An antibody Fv against a eukaryotic BolA-like protein

The Fv covered a patch of the BolA-like protein made up of the amino-terminal helix, the loop and strand that follow it, a short helical turn bearing a glutamate, and the helix near the carboxyl end. This surface mixed small nonpolar side chains with exposed charges. All structures and binding effects described here were computed, reflecting how a structure prediction model judged the interface, and none was measured.

Target sequence: MHAALAARLDAVHVKVTDVSGGCGSMFDIEVASEQFEGQSRVKQHRMVNEILKEEIKSMHGLTIRTMTPTQFANKA

Starting Fv: VH: QVQLQQSGAELVKPGASVKISCKASGYDFALSLMNWVKQRPGKGLEWIGQIYPLFGETNYNGKFKGKATLTADKSSSTAYMQFSSLTSEDSAVYFCARFGGGKYGGKFYWGQGTTLTVSS VL: DIQMTQTTSSLSASLGDRVSISCRASQDILKYLNWYQQKPDGTVKLLIHYTSNRASGVPSRFSGSGFGTDYSLTITNLEQEDIATYFCQQRAVLPYTFGAGTKLEIK

In silico complex, binder last:
Amino acid sequence: MHAALAARLDAVHVKVTDVSGGCGSMFDIEVASEQFEGQSRVKQHRMVNEILKEEIKSMHGLTIRTMTPTQFANKA
Amino acid sequence: QVQLQQSGAELVKPGASVKISCKASGYDFALSLMNWVKQRPGKGLEWIGQIYPLFGETNYNGKFKGKATLTADKSSSTAYMQFSSLTSEDSAVYFCARFGGGKYGGKFYWGQGTTLTVSS
Amino acid sequence: DIQMTQTTSSLSASLGDRVSISCRASQDILKYLNWYQQKPDGTVKLLIHYTSNRASGVPSRFSGSGFGTDYSLTITNLEQEDIATYFCQQRAVLPYTFGAGTKLEIK
Repeated sequence: MHAALAARLDAVHVKVTDVSGGCGSMFDIEVASEQFEGQSRVKQHRMVNEILKEEIKSMHGLTIRTMTPTQFANKA
Repeated sequence: QVQLQQSGAELVKPGASVKISCKASGYDFALSLMNWVKQRPGKGLEWIGQIYPLFGETNYNGKFKGKATLTADKSSSTAYMQFSSLTSEDSAVYFCARFGGGKYGGKFYWGQGTTLTVSS
Repeated sequence: DIQMTQTTSSLSASLGDRVSISCRASQDILKYLNWYQQKPDGTVKLLIHYTSNRASGVPSRFSGSGFGTDYSLTITNLEQEDIATYFCQQRAVLPYTFGAGTKLEIK
């Protein structure tokens, strides 16, 4: 997941956390990318869901946080 | 507008170190990834890695881990790539680049290239 | 790592011709494929991104197509300025990887 998100979104930040204790069924995903600039929150999440569409089929839970590079810089 | 100006050609001996610079202008350097690419004569292109200048976070091609070190100086809008323990295999033209052109677009610019020659 | 193969290393054609350059990936790259042009002076320019999207300022005689593992760049009405080496690059997964290039010469 990390290598695909980083590549396809040209992301400045990607964090993928298995929150299911290593079972691979529940994930928290954080992504910052220039490609999110000017896009609605819904569109940003759709972009992530499209990249992960095969992985999502085996998940029971998924939380997605999307940010622009400026938003990410301000959060840190 | 956007420019990536690389340092000049280098001629070095085997075993030496070298540091190539890439000065950016015309965009927010700290907030955008900078990539580095190797081109050997008559060969294709190899991705070395990328740096997020604001925090200095890097992703390396495993092939170049331990060979290349990427750094950035936000105050001068300059990215650096340092090689150590140079061999003739490191003789190449090296580019800094903003990679755009994902599915949703993006900005792209390539530096003019820096020729590195490792010769005894 | 995903291997990118351009089986044709050089190609010779005449002005006004139509040519196609092939690129094959070792696995499905889901259309995350770019085409770059490197002029003889060494300068590199993005031509096509995401298989078929022309970059800003690229003439419409350049087009891209493909899916899965098989992709192509087509150039119509060849002009003298099209003398260059053309590289494909996958952007589906890190590390990014490139084809070895196809050198286009015009008679």

Residues are numbered sequentially along each chain, with no antibody numbering scheme. Antibody residues are labelled heavy or light, and all others belong to the target. Each design was built on, and compared with, the template, meaning the best design up to that point.

1. Heavy G101P replaced a CDR-H3 glycine that had no stable contact with the target. The mutation was predicted to be tolerated, and the template was unchanged. Proline made no lasting contact either, which suggested that this loop conformation could accept a stiffer backbone but gained nothing from it.

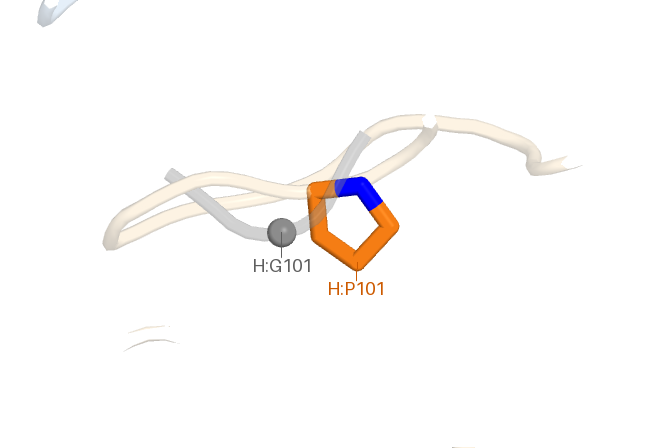
Heavy G101P, with no target residue near enough to draw; in the close-ups the old side chain is gray, the new one orange and target residues blue. In every panel, a dashed line is a polar contact in that particular model; the discussion ignores those that don't recur across predictions.

2. Light L30I/Y32R/A92N changed the surroundings of target R8, which light L30 grazed, light Y32 lay against and light A92 hydrogen-bonded through its backbone. The design ranked lower and was dropped. Light N92 kept the backbone bond and added a side-chain one, but light I30 lost touch and light R32 put a positive charge beside R8. Repulsion was a plausible cause, though the mutations were not tested separately.

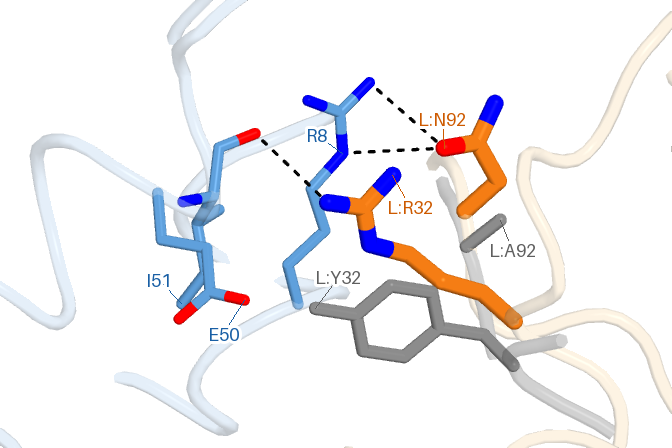
Light A92N and Y32R, with target R8, E50 and I51.

3. Heavy F55N removed a CDR-H2 ring that rested on target F72 and A76. This was predicted to boost binding, and the design became the template. The asparagine only brushed F72, so the contacts did not explain the gain. Perhaps a small polar residue suited this edge of the interface better than a bulky hydrophobic one.

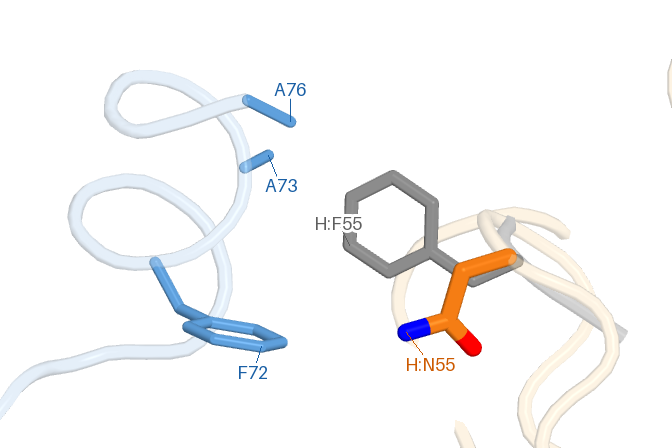
Heavy F55N, with target F72, A73 and A76.

4. Heavy L31Y/Y104M was combined with light A92V. Heavy L31 had touched target P69, heavy Y104 had lain against Q35 and M47 with a backbone hydrogen bond to Q35, and light A92 had bonded to R8. The design ranked level with the template and was not kept. Heavy Y31 extended to A73, light V92 added packing to its bond with R8, and light L94 gained packing with A3. However, heavy M104 left the target, and the heavy K103 salt bridge to E50 and heavy G105 bond to Q35 disappeared. Gains and losses may have cancelled, or each may have mattered little.

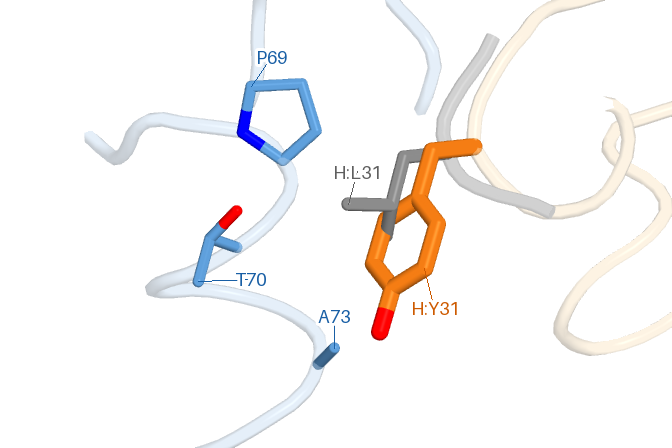
Heavy L31Y, with target P69, T70 and A73.

5. Heavy R98E/Y104P/G105A altered CDR-H3, where heavy R98 formed a salt bridge with target E34, heavy Y104 contacted Q35 and M47, and heavy G105 bonded to Q35. By the model, this design was less likely to bind, and it was set aside. Heavy E98 now faced a like charge, positions 104 and 105 disengaged, and the bridge to E50 broke. Since the previous design had lost the same loop contacts without a net penalty, the charge reversal was the leading suspect, although the proline could also have contributed.

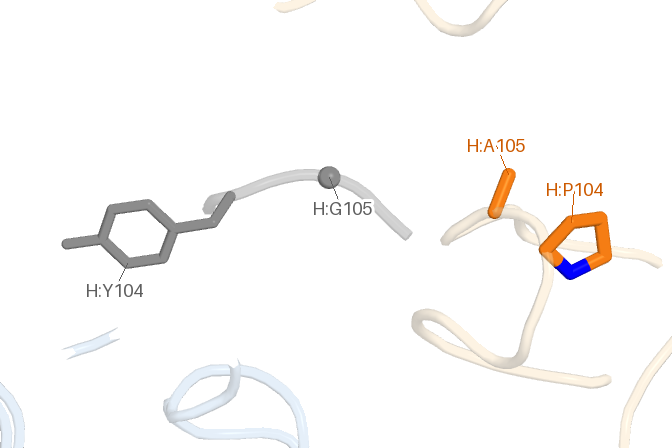
Heavy Y104P and G105A, with the old binder laid onto the new pose and no target residue near enough to draw.

6. Light A92S added a hydroxyl to the residue whose backbone bonded to target R8. Predicted binding was essentially unchanged, so the template stayed. Serine kept that bond and made another to R8 with its side chain. An exposed hydrogen bond often gains little, because it merely replaces one with water.

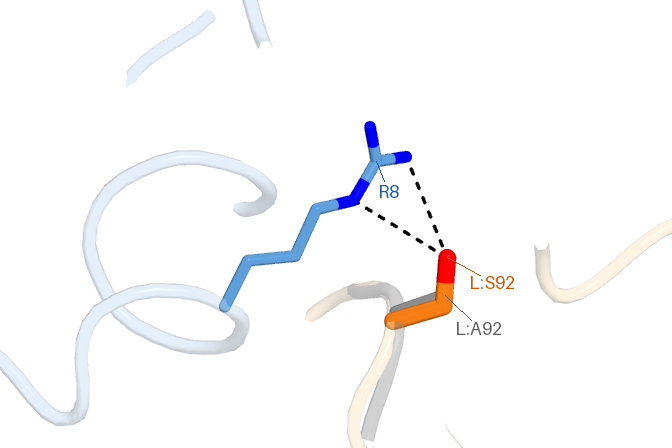
Light A92S, with target R8.

7. Heavy Y104K replaced the tyrosine that contacted target Q35 and M47. The mutation was expected to enhance affinity and was carried forward. Lysine found no stable partner, and the links from heavy K103 to E50 and heavy G105 to Q35 were lost. Instead, the heavy G102 backbone bonded to E34 and light L94 packed against A3. The loop may have settled more favorably, with the added positive charge suiting an acidic neighborhood. Simply losing the tyrosine's contacts was an incomplete explanation, since the methionine and proline designs had lost them too.

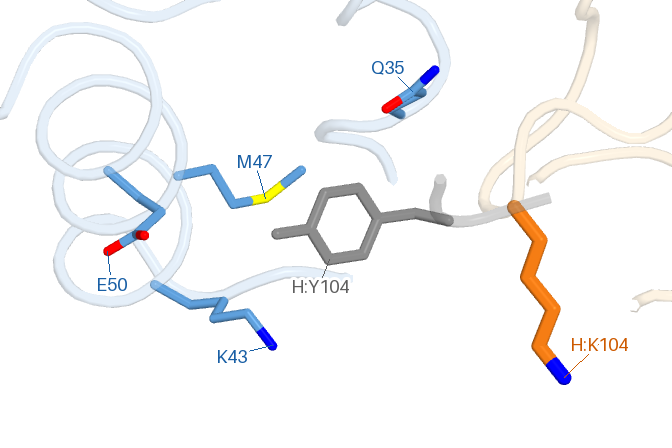
Heavy Y104K, with target Q35, K43, M47 and E50.

8. Heavy G101P was made again, now in a template where the glycine lightly touched target E34. This time it was predicted to be damaging and was rejected. Proline leaned against Q35, while the neighboring heavy G102 lost its bond to E34. The rearranged loop probably needed glycine's flexibility in a way the starting loop had not.

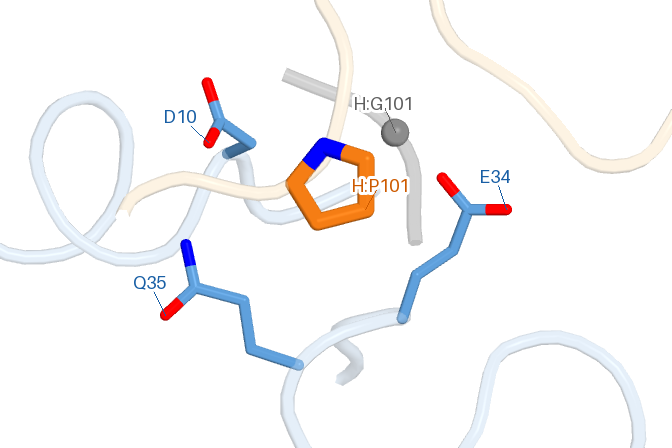
Heavy G101P, with target D10, E34 and Q35.

9. Heavy L33N put a polar residue in place of a leucine that lay across target D10 and V12. The design ranked below the template and was discarded. Asparagine still touched V12 and bonded to the A11 backbone, and heavy E57 gained a bond to H13. However, the bonds from heavy G102 to E34 and light Y96 to D10 were lost. Leucine's nonpolar bulk apparently seated this region better than the new hydrogen bonds did.

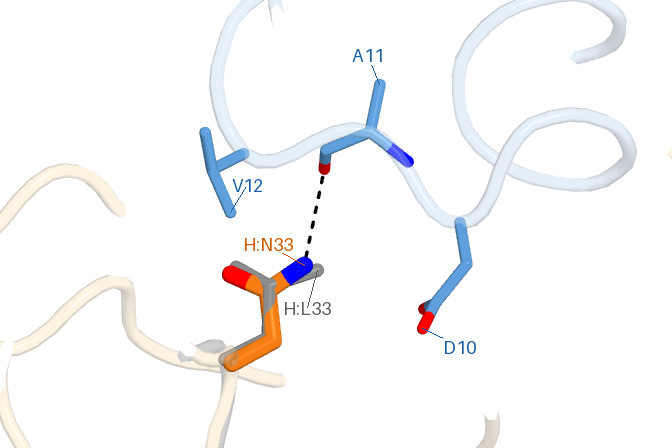
Heavy L33N, with target D10, A11 and V12.

10. Light R91M removed the arginine that formed a salt bridge with target D10. This was predicted to diminish binding, and the arginine was retained. Methionine only skimmed A7 and R8, and the light Y96 bond to D10 and heavy G102 bond to E34 also went. A neutral chain of similar length evidently could not stand in for the charge.

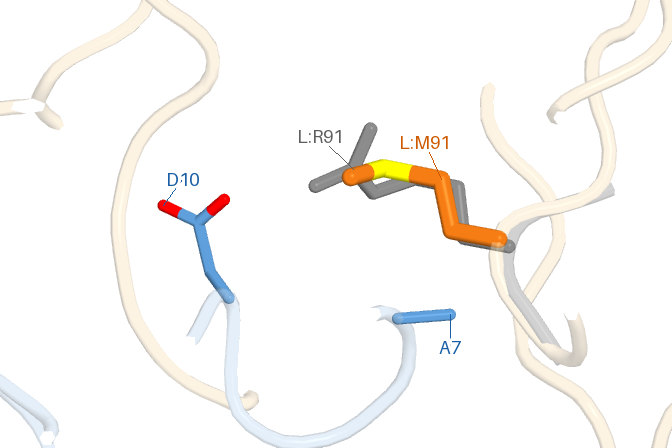
Light R91M, with target A7 and D10.

11. Heavy Y52F took the hydroxyl off a ring that packed against target V12 and F72. The design ranked higher and became the template. Phenylalanine kept the same partners. The hydroxyl had shown no hydrogen bond to the target, so removing it probably spared the cost of burying a polar group against a hydrophobic patch.

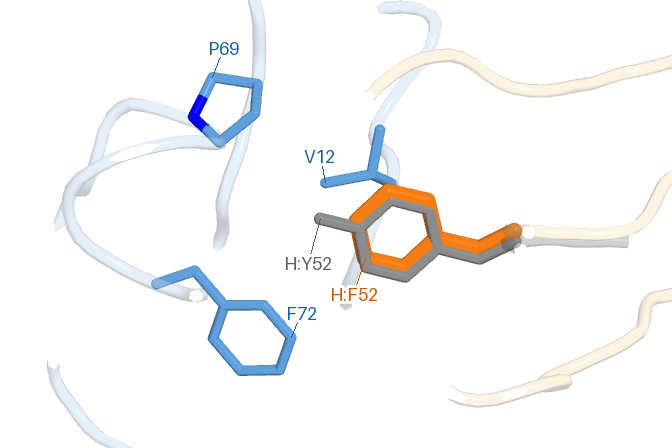
Heavy Y52F, with target V12, P69 and F72.

12. Light V93L enlarged a residue that touched target A3. The model rated the mutation neutral, and it was not adopted. Leucine reached A4 as well, but these alanines on the helix surface probably offered too little area to bury.

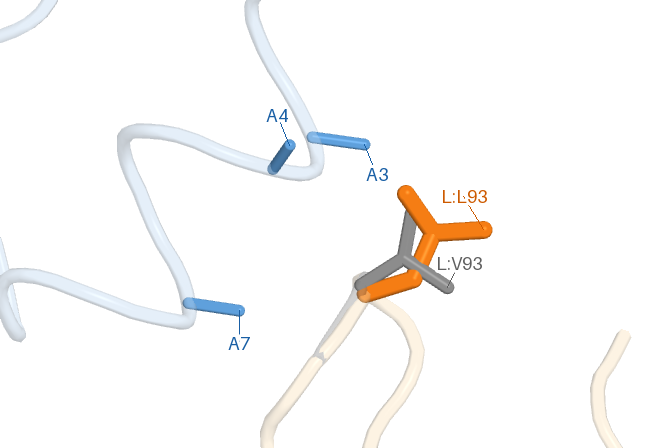
Light V93L, with target A3, A4 and A7.

13. Light Y32Q replaced the ring lying against target R8. It was expected to reduce affinity, and the template stood. Glutamine still touched R8 and light Y96 gained a bond to the A7 backbone, but light A92 lost its bond to R8. A neutral amide presumably held the arginine less well than an aromatic face, which can attract a cation.

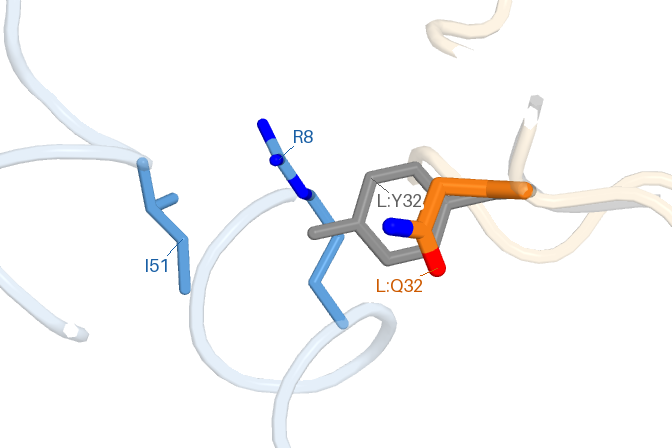
Light Y32Q, with target R8 and I51.

14. Light Y96N shortened a residue that covered target A7 and hydrogen-bonded to D10. The design was less likely to bind, by the model, and was not kept. Asparagine scarcely met A7 and no longer bonded to D10, apparently being too short for either of the tyrosine's roles.

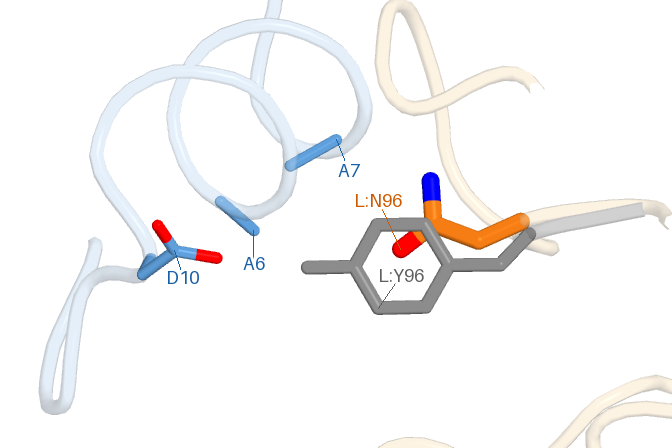
Light Y96N, with target A6, A7 and D10.

15. Light R91M was repeated on the template carrying heavy F52, again removing the salt bridge to target D10. It ranked far lower and was rejected. The Fv shifted on the target, leaving methionine in faint contact with A3 and A7. Light Y96 lost its bond to D10, and heavy S32 and G102 lost theirs to E34. Such distant effects suggested that the salt bridge helped fix the orientation of the whole Fv.

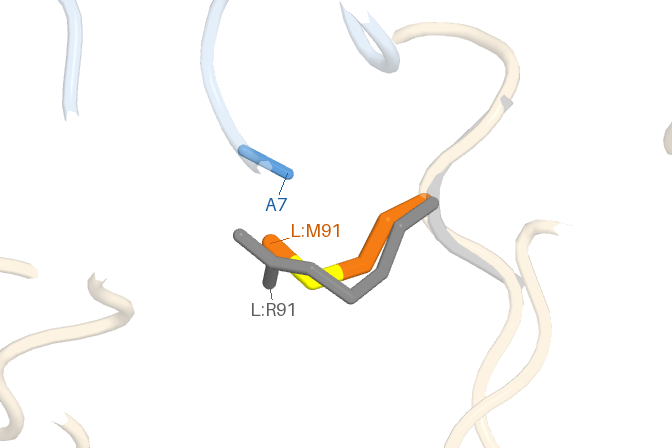
Light R91M, with target A7 and the old binder laid onto the new pose.

16. Heavy L31V shortened the leucine resting on target P69. The mutation was predicted to weaken binding and was dropped. Valine made only glancing contact with V12, P69, T70 and A73, and heavy S32 and G102 again lost their bonds to E34. Given that tyrosine had been accepted here in design 4, albeit alongside other mutations, the position seemed to need more reach than valine offered.

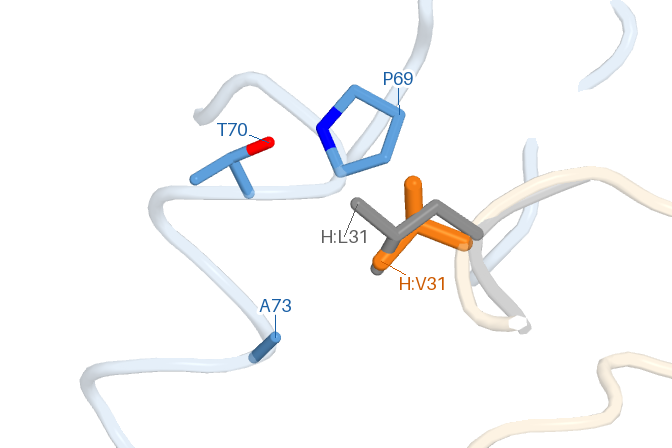
Heavy L31V, with target P69, T70 and A73.

17. Heavy L54H/G100R was combined with light Y32D. Heavy L54 had touched target A73, heavy G100 had grazed D10, and light Y32 had lain against R8. The combination was predicted to be advantageous and became the template. Heavy H54 stayed on A73. Heavy R100 ran along E34, forming a salt bridge with its side chain and a hydrogen bond with its backbone, while light D32 formed a salt bridge with R8. Heavy L31 gained packing with T70, heavy L33 with D10, and the heavy G101 backbone bonded to D10. The bonds from heavy G102 to E34 and light A92 to R8 were lost, so neither was indispensable. Better charge pairing was the likely benefit, but no single mutation could be credited.

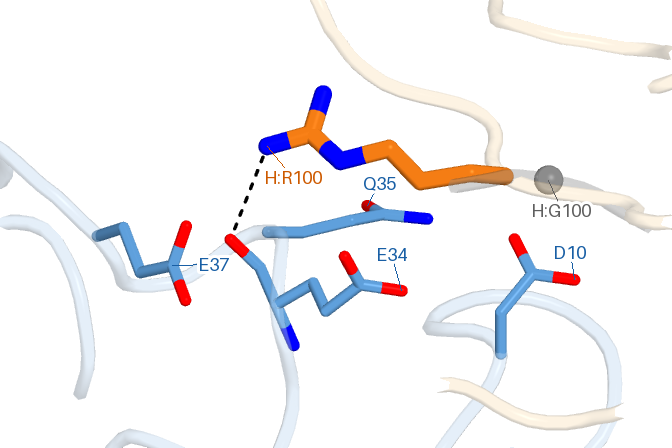
Heavy G100R, with target D10, E34, Q35 and E37.

Design 17 was the best overall, carrying heavy Y52F/L54H/F55N/G100R/Y104K and light Y32D. It ranked far higher than the starting Fv, and the model was confident of its interface.

Final Fv: VH: QVQLQQSGAELVKPGASVKISCKASGYDFALSLMNWVKQRPGKGLEWIGQIFPHNGETNYNGKFKGKATLTADKSSSTAYMQFSSLTSEDSAVYFCARFRGGKKGGKFYWGQGTTLTVSS VL: DIQMTQTTSSLSASLGDRVSISCRASQDILKDLNWYQQKPDGTVKLLIHYTSNRASGVPSRFSGSGFGTDYSLTITNLEQEDIATYFCQQRAVLPYTFGAGTKLEIK

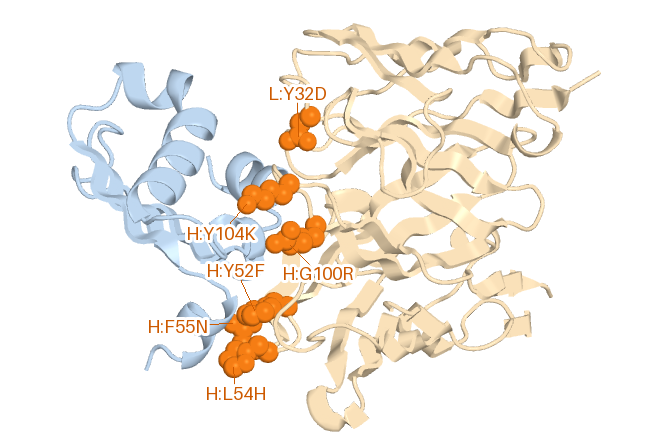
The final complex, with the target pale blue, the Fv pale orange and the side chains that differ from the start as orange spheres.

The predictions favored a binder that answered the target's exposed charges. Target D10 called for arginine at light 91, the best-supported requirement, backed by tyrosine at light 96. Target E34 was served by arginines at heavy 98 and 100 and a hydrogen bond from heavy S32. Target R8 suited an aromatic ring at light 32 or, as in the best design, an aspartate.

Around these charges, the model preferred well-fitted nonpolar contacts: phenylalanine at heavy 52 against V12 and F72, leucine at heavy 33 on D10 and V12, and leucine at heavy 31 on P69. Light L94, never varied, held A3, A6 and A7. Asparagine at heavy 55 and lysine at heavy 104 were favored over aromatic residues despite making less contact, and extra contacts from light 92 or 93 brought no predicted gain. The predictions argued against like charges facing R8 or E34, removing the charge opposite D10, shortening heavy L31 or light Y96, making heavy 33 polar, and placing proline at heavy 101 once CDR-H3 had rearranged.